Substitutions in a helical minibinder against a MoaD/ThiS family protein

The target, a MoaD/ThiS family protein from Nitrospirota: MVTVLVLGNTLRDAVGESQIEVDLAAPTTVKKLIEANPDQLGGLLRFIVSREALITVNKKIGTEDSPVKDGDTVKFAHQSRTSYDGTRDIPI

The starting binder, 85 residues long: GSSKSDAEEMIKEYADMAQDYIDNYLEEKKDEKSLEKYIETIIRFFTNQAVNEILGSNSDIDEDEAKEIASKFVDIIAELVKKKK

Predicted structure:
Amino acid sequence: MVTVLVLGNTLRDAVGESQIEVDLAAPTTVKKLIEANPDQLGGLLRFIVSREALITVNKKIGTEDSPVKDGDTVKFAHQSRTSYDGTRDIPI
Amino acid sequence: GSSKSDAEEMIKEYADMAQDYIDNYLEEKKDEKSLEKYIETIIRFFTNQAVNEILGSNSDIDEDEAKEIASKFVDIIAELVKKKK
Repeated sequence: MVTVLVLGNTLRDAVGESQIEVDLAAPTTVKKLIEANPDQLGGLLRFIVSREALITVNKKIGTEDSPVKDGDTVKFAHQSRTSYDGTRDIPI
Repeated sequence: GSSKSDAEEMIKEYADMAQDYIDNYLEEKKDEKSLEKYIETIIRFFTNQAVNEILGSNSDIDEDEAKEIASKFVDIIAELVKKKK
């Protein structure tokens, strides 16, 4: 089972929950995990495609292509394209 | 109703994410000047994201209150960085 943590109200509104458990039969990627679970996670897809989601996998900075395996924790937070002080992208 | 406890929750969530970013950067053994600059950038970026979320939630919390709440959790991150130097 993979644990998905959804941080902040923007993403939480899109999926309806702050924590989601999904079954995983084989290793995948963050994006494929979302696509395979459209009812639970589909609301995140547009933020991934538009690069408005910050992602970690097991507390490591990740991307939509990061590997995900059974027992992993994937965390999402919203990255606004315009922030309060105009900051847009975070250096990795 | 008042969303102050929800705002504090969002601050904690963004502070937790910021901590992950800083920890990842520390593992790369960057020089101290680059680390200090990165930490300042991370703190500013994640504070601004948290403030945006608080203001966008239609809470009773105005911008000055959101910044005050956000500053409390940014101090926690700064303390963690001192510990890891």

The target site centres on a strand surface carrying Leu7, Leu54, Thr56 and Ala77. Around it lie the basic Arg12, Lys59, Lys60 and Lys75, a polar patch of Asn9, Thr10 and His78, and the tail from Gln79 to Ile92. Binder helix 1 starts out across the strands and basic residues, while helix 2 meets the tail and polar patch. Nothing here is measured: both the structures and the effects on binding are computational predictions.

Each variant is made from the running best, initially the starting binder, and compared with it. Substitutions are always in the binder.

1. Ile42 to Ser and Phe45 to Ser change helix 2, where both residues touch target Ile90 and Phe45 also meets Leu54 and Gln79. Predicted binding is reduced. Ser42 has no lasting contact and Ser45 reaches only target Ile92, probably leaving this greasy surface poorly covered.

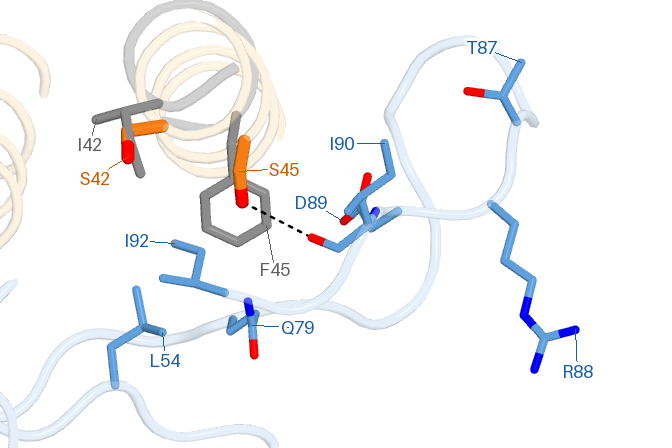
Phe45 to Ser and Ile42 to Ser near target Leu54 and Ile90, with old side chains gray, new ones orange and target residues blue. Here and below, any dashes link polar atoms that lie close in one sampled model; a bond that most other predictions lack is treated as absent in the text.

2. Glu13 to Pro, Asp16 to Thr and Asn48 to Asp come together. Glu13 contacts target Leu7, Gly8 and Arg12, Asp16 pairs with target Lys75, and Asn48 meets target Tyr84 and Asp85. The variant scores below the running best. The binder shifts, both salt bridges go, and Asp48 disengages. Lost charge pairing, helix strain from proline and repulsion from target Asp85 could all contribute.

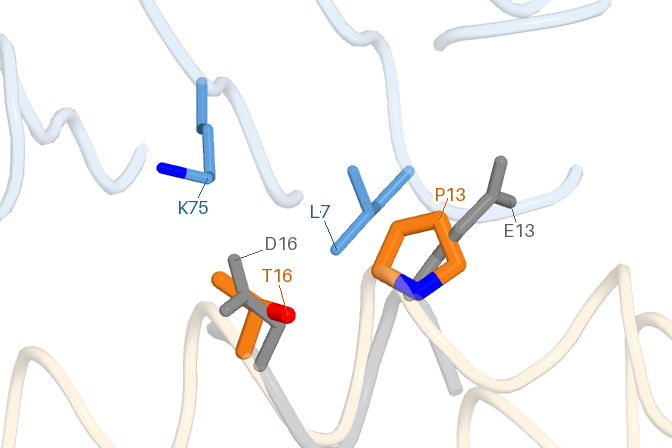
Glu13 to Pro and Asp16 to Thr near target Leu7 and Lys75, with the old binder laid onto the new pose.

3. Met10 to Lys replaces a neighbour of target Asn9, and Phe45 to Tyr alters the ring against target Leu54, Gln79 and Ile90. The modelled interface deteriorates. Lys10 only grazes the target, and Tyr45 keeps just Ile90. Both sites may disfavor the added polarity.

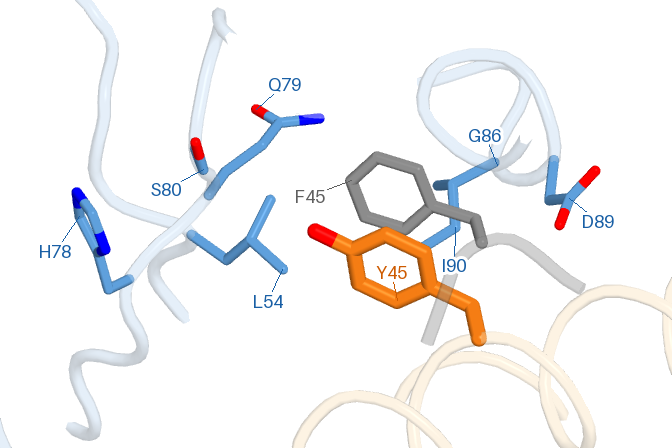
Phe45 to Tyr near target Leu54, Gln79 and Ile90.

4. Glu13 to Arg and Glu27 to Ala replace helix 1 acids paired with target Arg12 and Lys60, respectively. The combination is predicted to be deleterious. Arg13 still rests on target Leu7, but both salt bridges vanish, suggesting that these basic residues prefer acidic partners.

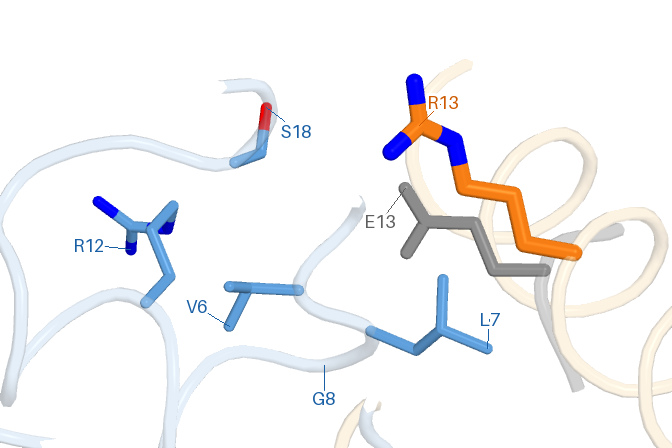
Glu13 to Arg near target Leu7, Gly8 and Arg12.

5. Glu13 to Lys changes the partner of target Arg12, while Asn24 to Tyr replaces an amide hydrogen bonded to the target backbone at Lys59 and Ile61. Predicted binding is greatly reduced. In a shifted pose, Lys13 makes little contact and Tyr24 simply leans on target Ile61. Charge reversal and lost hydrogen bonds are plausible causes.

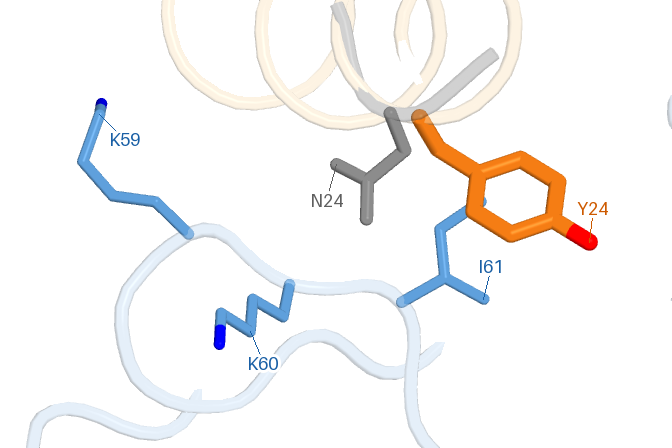
Asn24 to Tyr near target Lys59, Lys60 and Ile61.

6. Asp20 to Glu lengthens an acid that touches target Thr56 and bridges Lys59 and Lys75, and Tyr38 to Phe alters a ring on target Pro91. The variant is far inferior by the score. Glu20 hydrogen bonds to Thr56 but keeps only the Lys75 salt bridge, and Phe38 loses its contact. Acid length, the missing hydroxyl or both may matter.

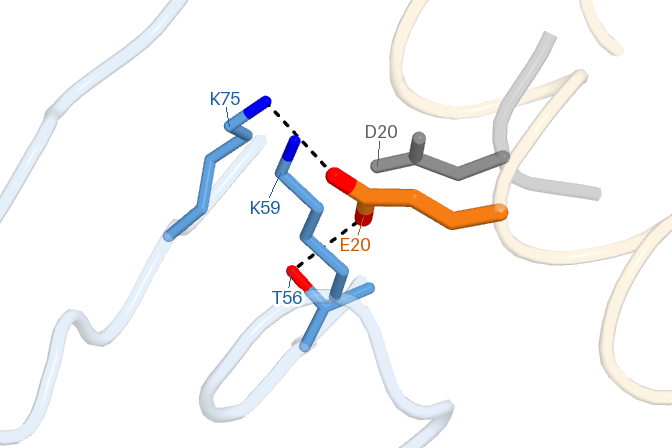
Asp20 to Glu near target Thr56, Lys59 and Lys75.

7. Glu13 to Asp, Asn24 to Asp and Glu27 to Ser all lie in helix 1. The first position contacts target Leu7, Gly8 and Arg12, and the others the loop around target Lys60. Predicted binding is improved, and all three carry forward. Asp13 keeps the same contacts. Asp24 bonds to the target Ile61 backbone and takes over the Lys60 salt bridge from position 27. One short acid doing both jobs may help, though its effect is not isolated.

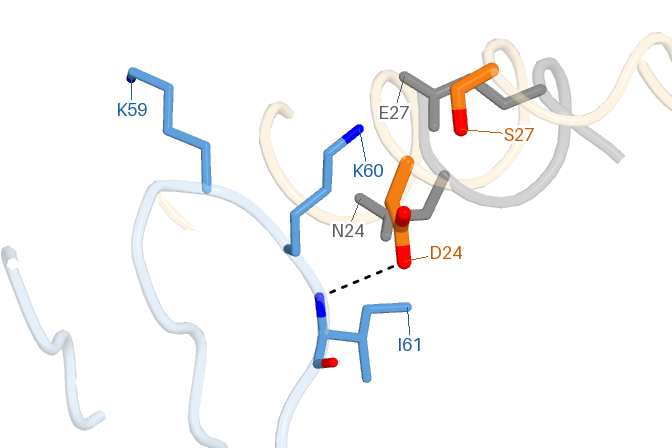
Asn24 to Asp and Glu27 to Ser near target Lys59, Lys60 and Ile61.

8. Asp13 to Glu, Asp20 to Glu and Tyr21 to Asn affect the partners of target Arg12 and Lys75 and a ring lying on target Thr56 and Ile61. This scores far below the running best. No reliable binding mode emerges. Since the starting binder accommodates Glu13, positions 20 and 21 are the likelier causes.

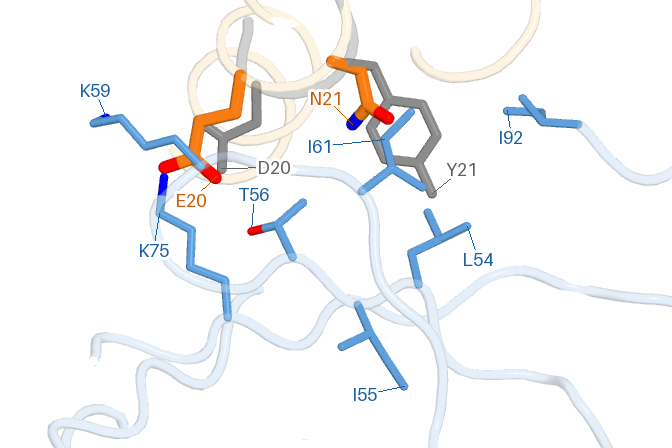
Tyr21 to Asn and Asp20 to Glu, laid onto the earlier pose near target Thr56, Ile61 and Lys75.

9. Met17 to Arg, Glu53 to Tyr and Ser57 to Gln span both helices. Met17 covers the target strands around Leu7, Leu54 and Ala77, while the other two hydrogen bond to the polar patch. The set is predicted to be strongly deleterious. The binder's placement becomes uncertain, perhaps because a charge now faces the nonpolar centre and the polar patch loses its acid.

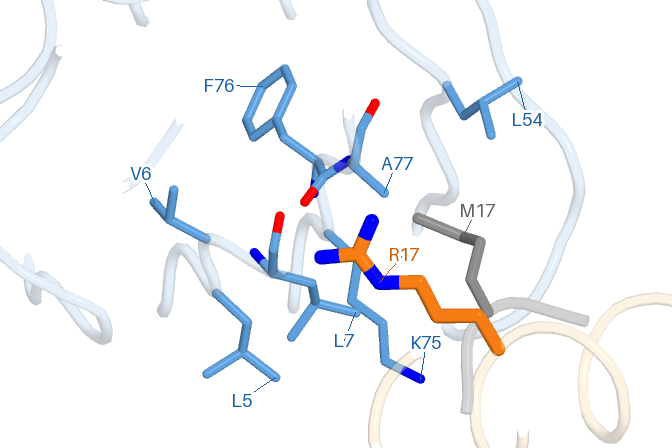
Met17 to Arg, laid onto the earlier pose near target Leu7, Leu54 and Ala77.

10. Asp20 to Tyr and Tyr21 to Phe change the acid held by target Thr56 and Lys75 and the adjacent ring on target Ile61. Predicted binding is sharply reduced. The new contacts cannot be trusted, but trading a small acid for a bulky ring is the more drastic change and the likelier cause.

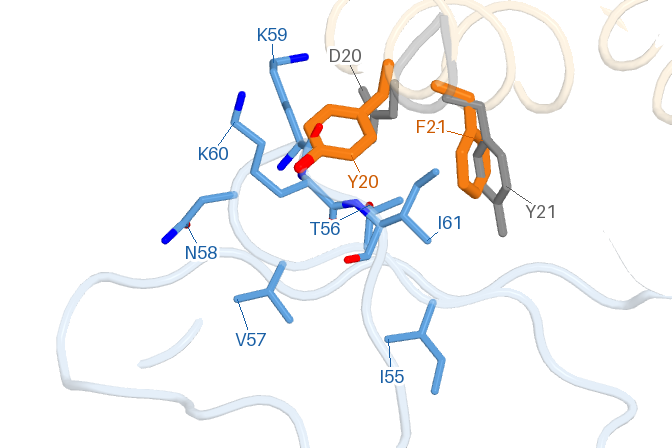
Tyr21 to Phe and Asp20 to Tyr, laid onto the earlier pose near target Thr56, Lys59 and Ile61.

11. Glu9 to Gln replaces an acid now paired with target Arg12, and Glu53 to Arg replaces one bonded to target Asn9, Thr10 and His78. The variant is inferior by the score. Gln9 only brushes Arg12, and Arg53 retains just the His78 bond, probably because arginine cannot accept hydrogen bonds as a carboxylate does.

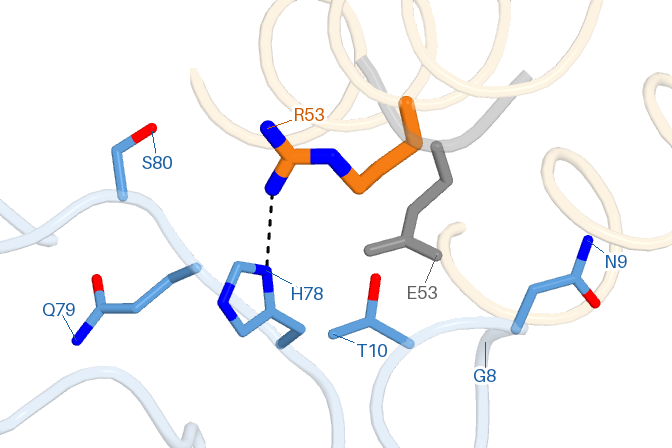
Glu53 to Arg near target Asn9, Thr10 and His78.

12. Tyr21 to Arg and Ser57 to Gly replace the ring on target Thr56 and Ile61 and a hydrogen bond partner of target Asn9. The modelled interface deteriorates severely, with no dependable pose. Arginine may be unwelcome near the target's lysines, and glycine may loosen helix 2.

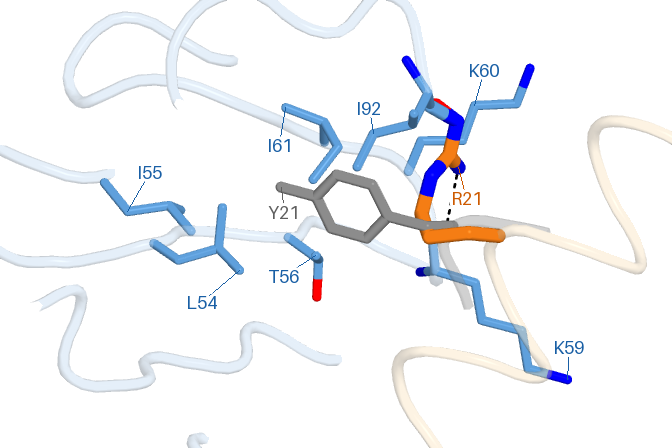
Tyr21 to Arg near target Thr56, Lys59, Lys60 and Ile61.

13. Tyr14 to Ile and Phe46 to Val exchange two aromatics, the first touching target Ala77 and the His78 backbone, the second target Leu54. The result scores far below the running best. Neither replacement holds a contact, and binder Glu53 loses its bond to His78. These branched side chains are probably too short to reach the strands.

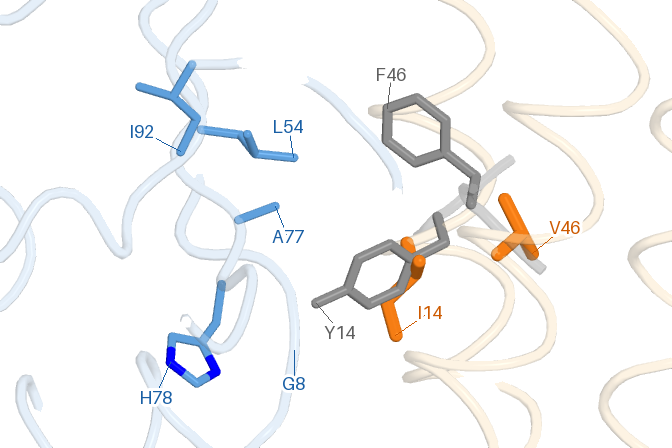
Tyr14 to Ile and Phe46 to Val near target Leu54, Ala77 and His78.

14. Thr41 to Arg and Gly56 to Leu change helix 2 positions with no persistent target contact. The pair is predicted to be beneficial and joins the running best. Arg41 just grazes target Ile92, as Leu56 does target Thr10, so contacts hardly explain the gain. Replacing glycine may steady the helix.

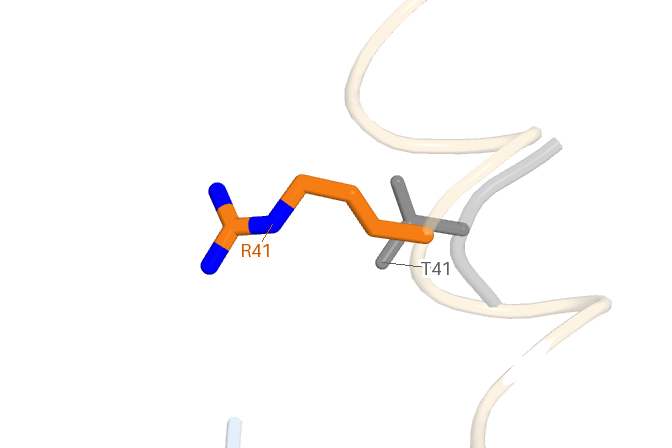
Thr41 to Arg, with no target residue close enough to draw.

15. Asp6 to Glu, Asp20 to Leu and Gln49 to Met alter three polar contacts. Asp6 bonds to target Asn9, Asp20 to target Thr56 and Lys75, and Gln49 to target Ser80 and Asp89. Predicted binding is greatly reduced. The binder cannot be placed reliably, plausibly because leucine and methionine cannot reproduce those polar bonds.

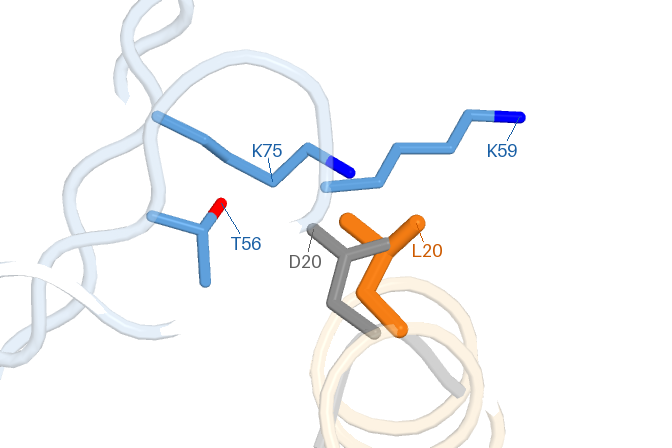
Asp20 to Leu, laid onto the earlier pose near target Thr56, Lys59 and Lys75.

16. Phe45 to Trp enlarges the ring between target Leu54 and the tail, while Glu53 to Leu replaces the acid at the polar patch. This variant is far inferior by the score. Trp45 keeps most of the packing and bonds to the target Asp89 backbone, but Leu53 scarcely engages, and helix 1 loses contacts around target Asn9. The lost polar network seems the likelier cause.

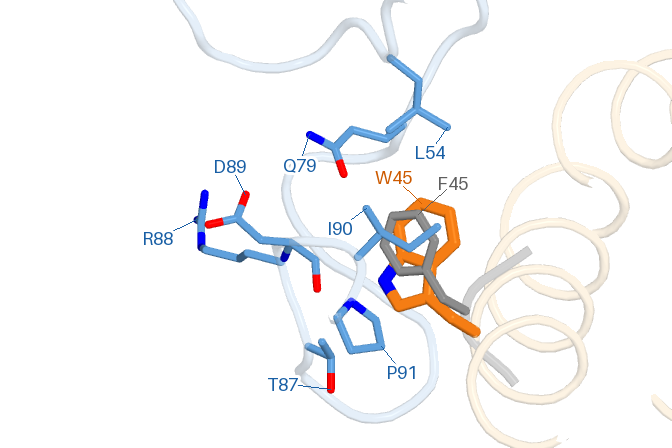
Phe45 to Trp near target Leu54, Gln79, Asp89 and Ile90.

17. Tyr21 to Phe alters the ring on target Thr56, Ile61 and Ile92, and Glu28 to Arg changes a position with no stable contact. The modelled interface improves, and both substitutions are kept. Phe21 now touches target Thr56, Ile61, Ile90 and Pro91. Binder Arg28, Tyr38 and Arg41 bond to the target backbone at Ile92, Pro91 and Ile90, respectively. A better-held tail may outweigh the salt bridges lost at binder Glu9 and Asp24. The tolerance of Phe21 also points to Tyr20 as the problem in variant 10.

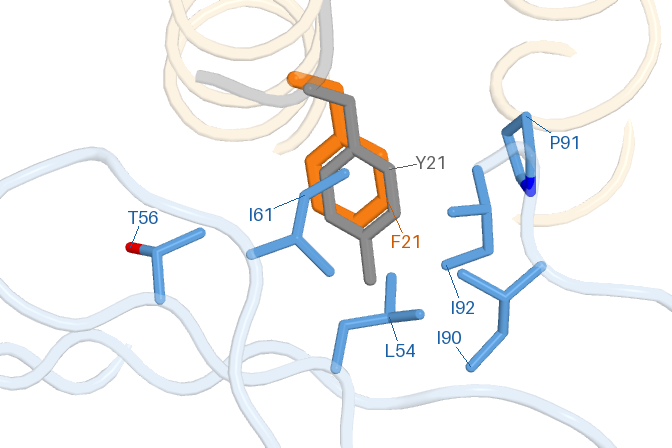
Tyr21 to Phe near target Thr56, Ile61, Ile90 and Pro91.

18. Ser2 to Leu in helix 1 and Thr47 to Ser in helix 2 change residues without a regular target partner. The variant scores below the running best. Neither gains one, yet contacts with target Asn9 and Tyr84 are lost elsewhere. No direct interaction explains this.

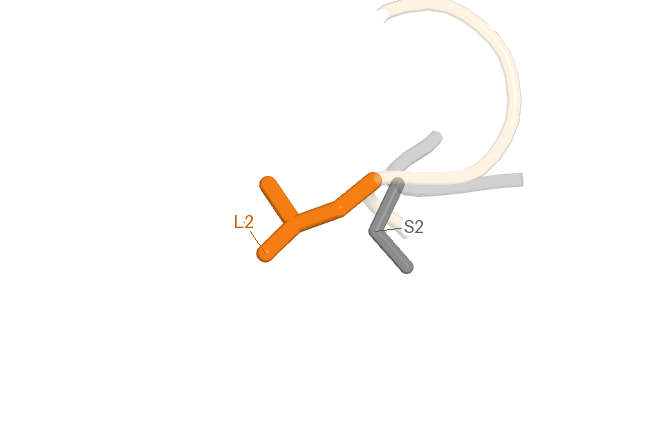
Ser2 to Leu, with no target residue close enough to draw.

19. Arg41 to Leu and Gln49 to Tyr replace residues bonded to the target backbone at Ile90 and Ser80, respectively. Predicted binding is reduced. Tyr49 meets target Leu54 and Gln79 but lacks the Ser80 bond, Leu41 disengages, and binder Phe21 and Tyr38 lose target Pro91. A looser hold on the tail is the likely cost.

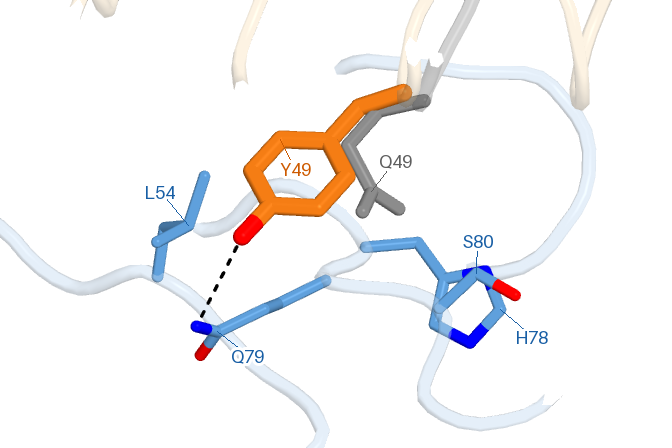
Gln49 to Tyr near target Leu54, Gln79 and Ser80.

The overall best is variant 17: GSSKSDAEEMIKDYADMAQDFIDDYLSRKKDEKSLEKYIERIIRFFTNQAVNEILLSNSDIDEDEAKEIASKFVDIIAELVKKKK

It carries Glu13 to Asp, Tyr21 to Phe, Asn24 to Asp, Glu27 to Ser, Glu28 to Arg, Thr41 to Arg and Gly56 to Leu. Its predicted binding is greatly improved over the start, and its interface is modelled with confidence.

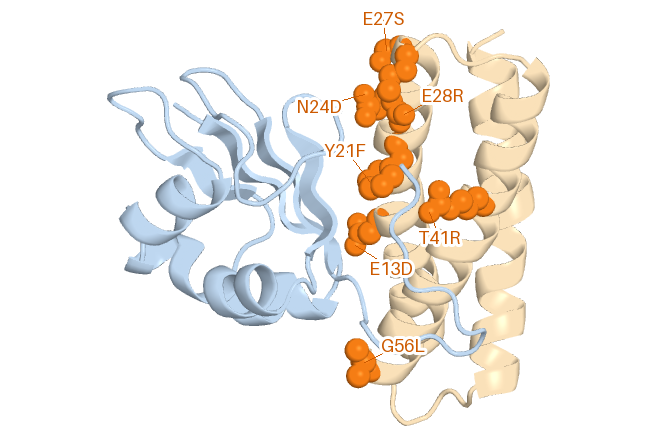
The final complex, with the target pale blue, the binder pale orange and side chains that differ from the start as orange spheres.

Because substitutions always come in groups, the preferences of single positions are inferences. At the centre, the predictions favor large, mostly nonpolar binder side chains: Tyr14, Met17, Phe45, Phe46 and an aromatic at 21, together covering target Leu7, Leu54, Ile61, Ala77 and Ile90. Along helix 1 they favor short acids at 13, 16, 20 and 24, facing target Arg12 and the lysines. They also favor binder Glu53 and Ser57 at the polar patch, with Arg28, Tyr38, Arg41 and Gln49 bonding to the backbone of the target's tail.

The predictions disfavor positive charge at binder positions 10, 13, 17, 21 and 53, smaller replacements for the central aromatics, and hydrophobic groups in place of hydrogen bonding ones. Binder Asp20 deserves particular care, since every variant that replaces it, even with Glu, scores far below the running best.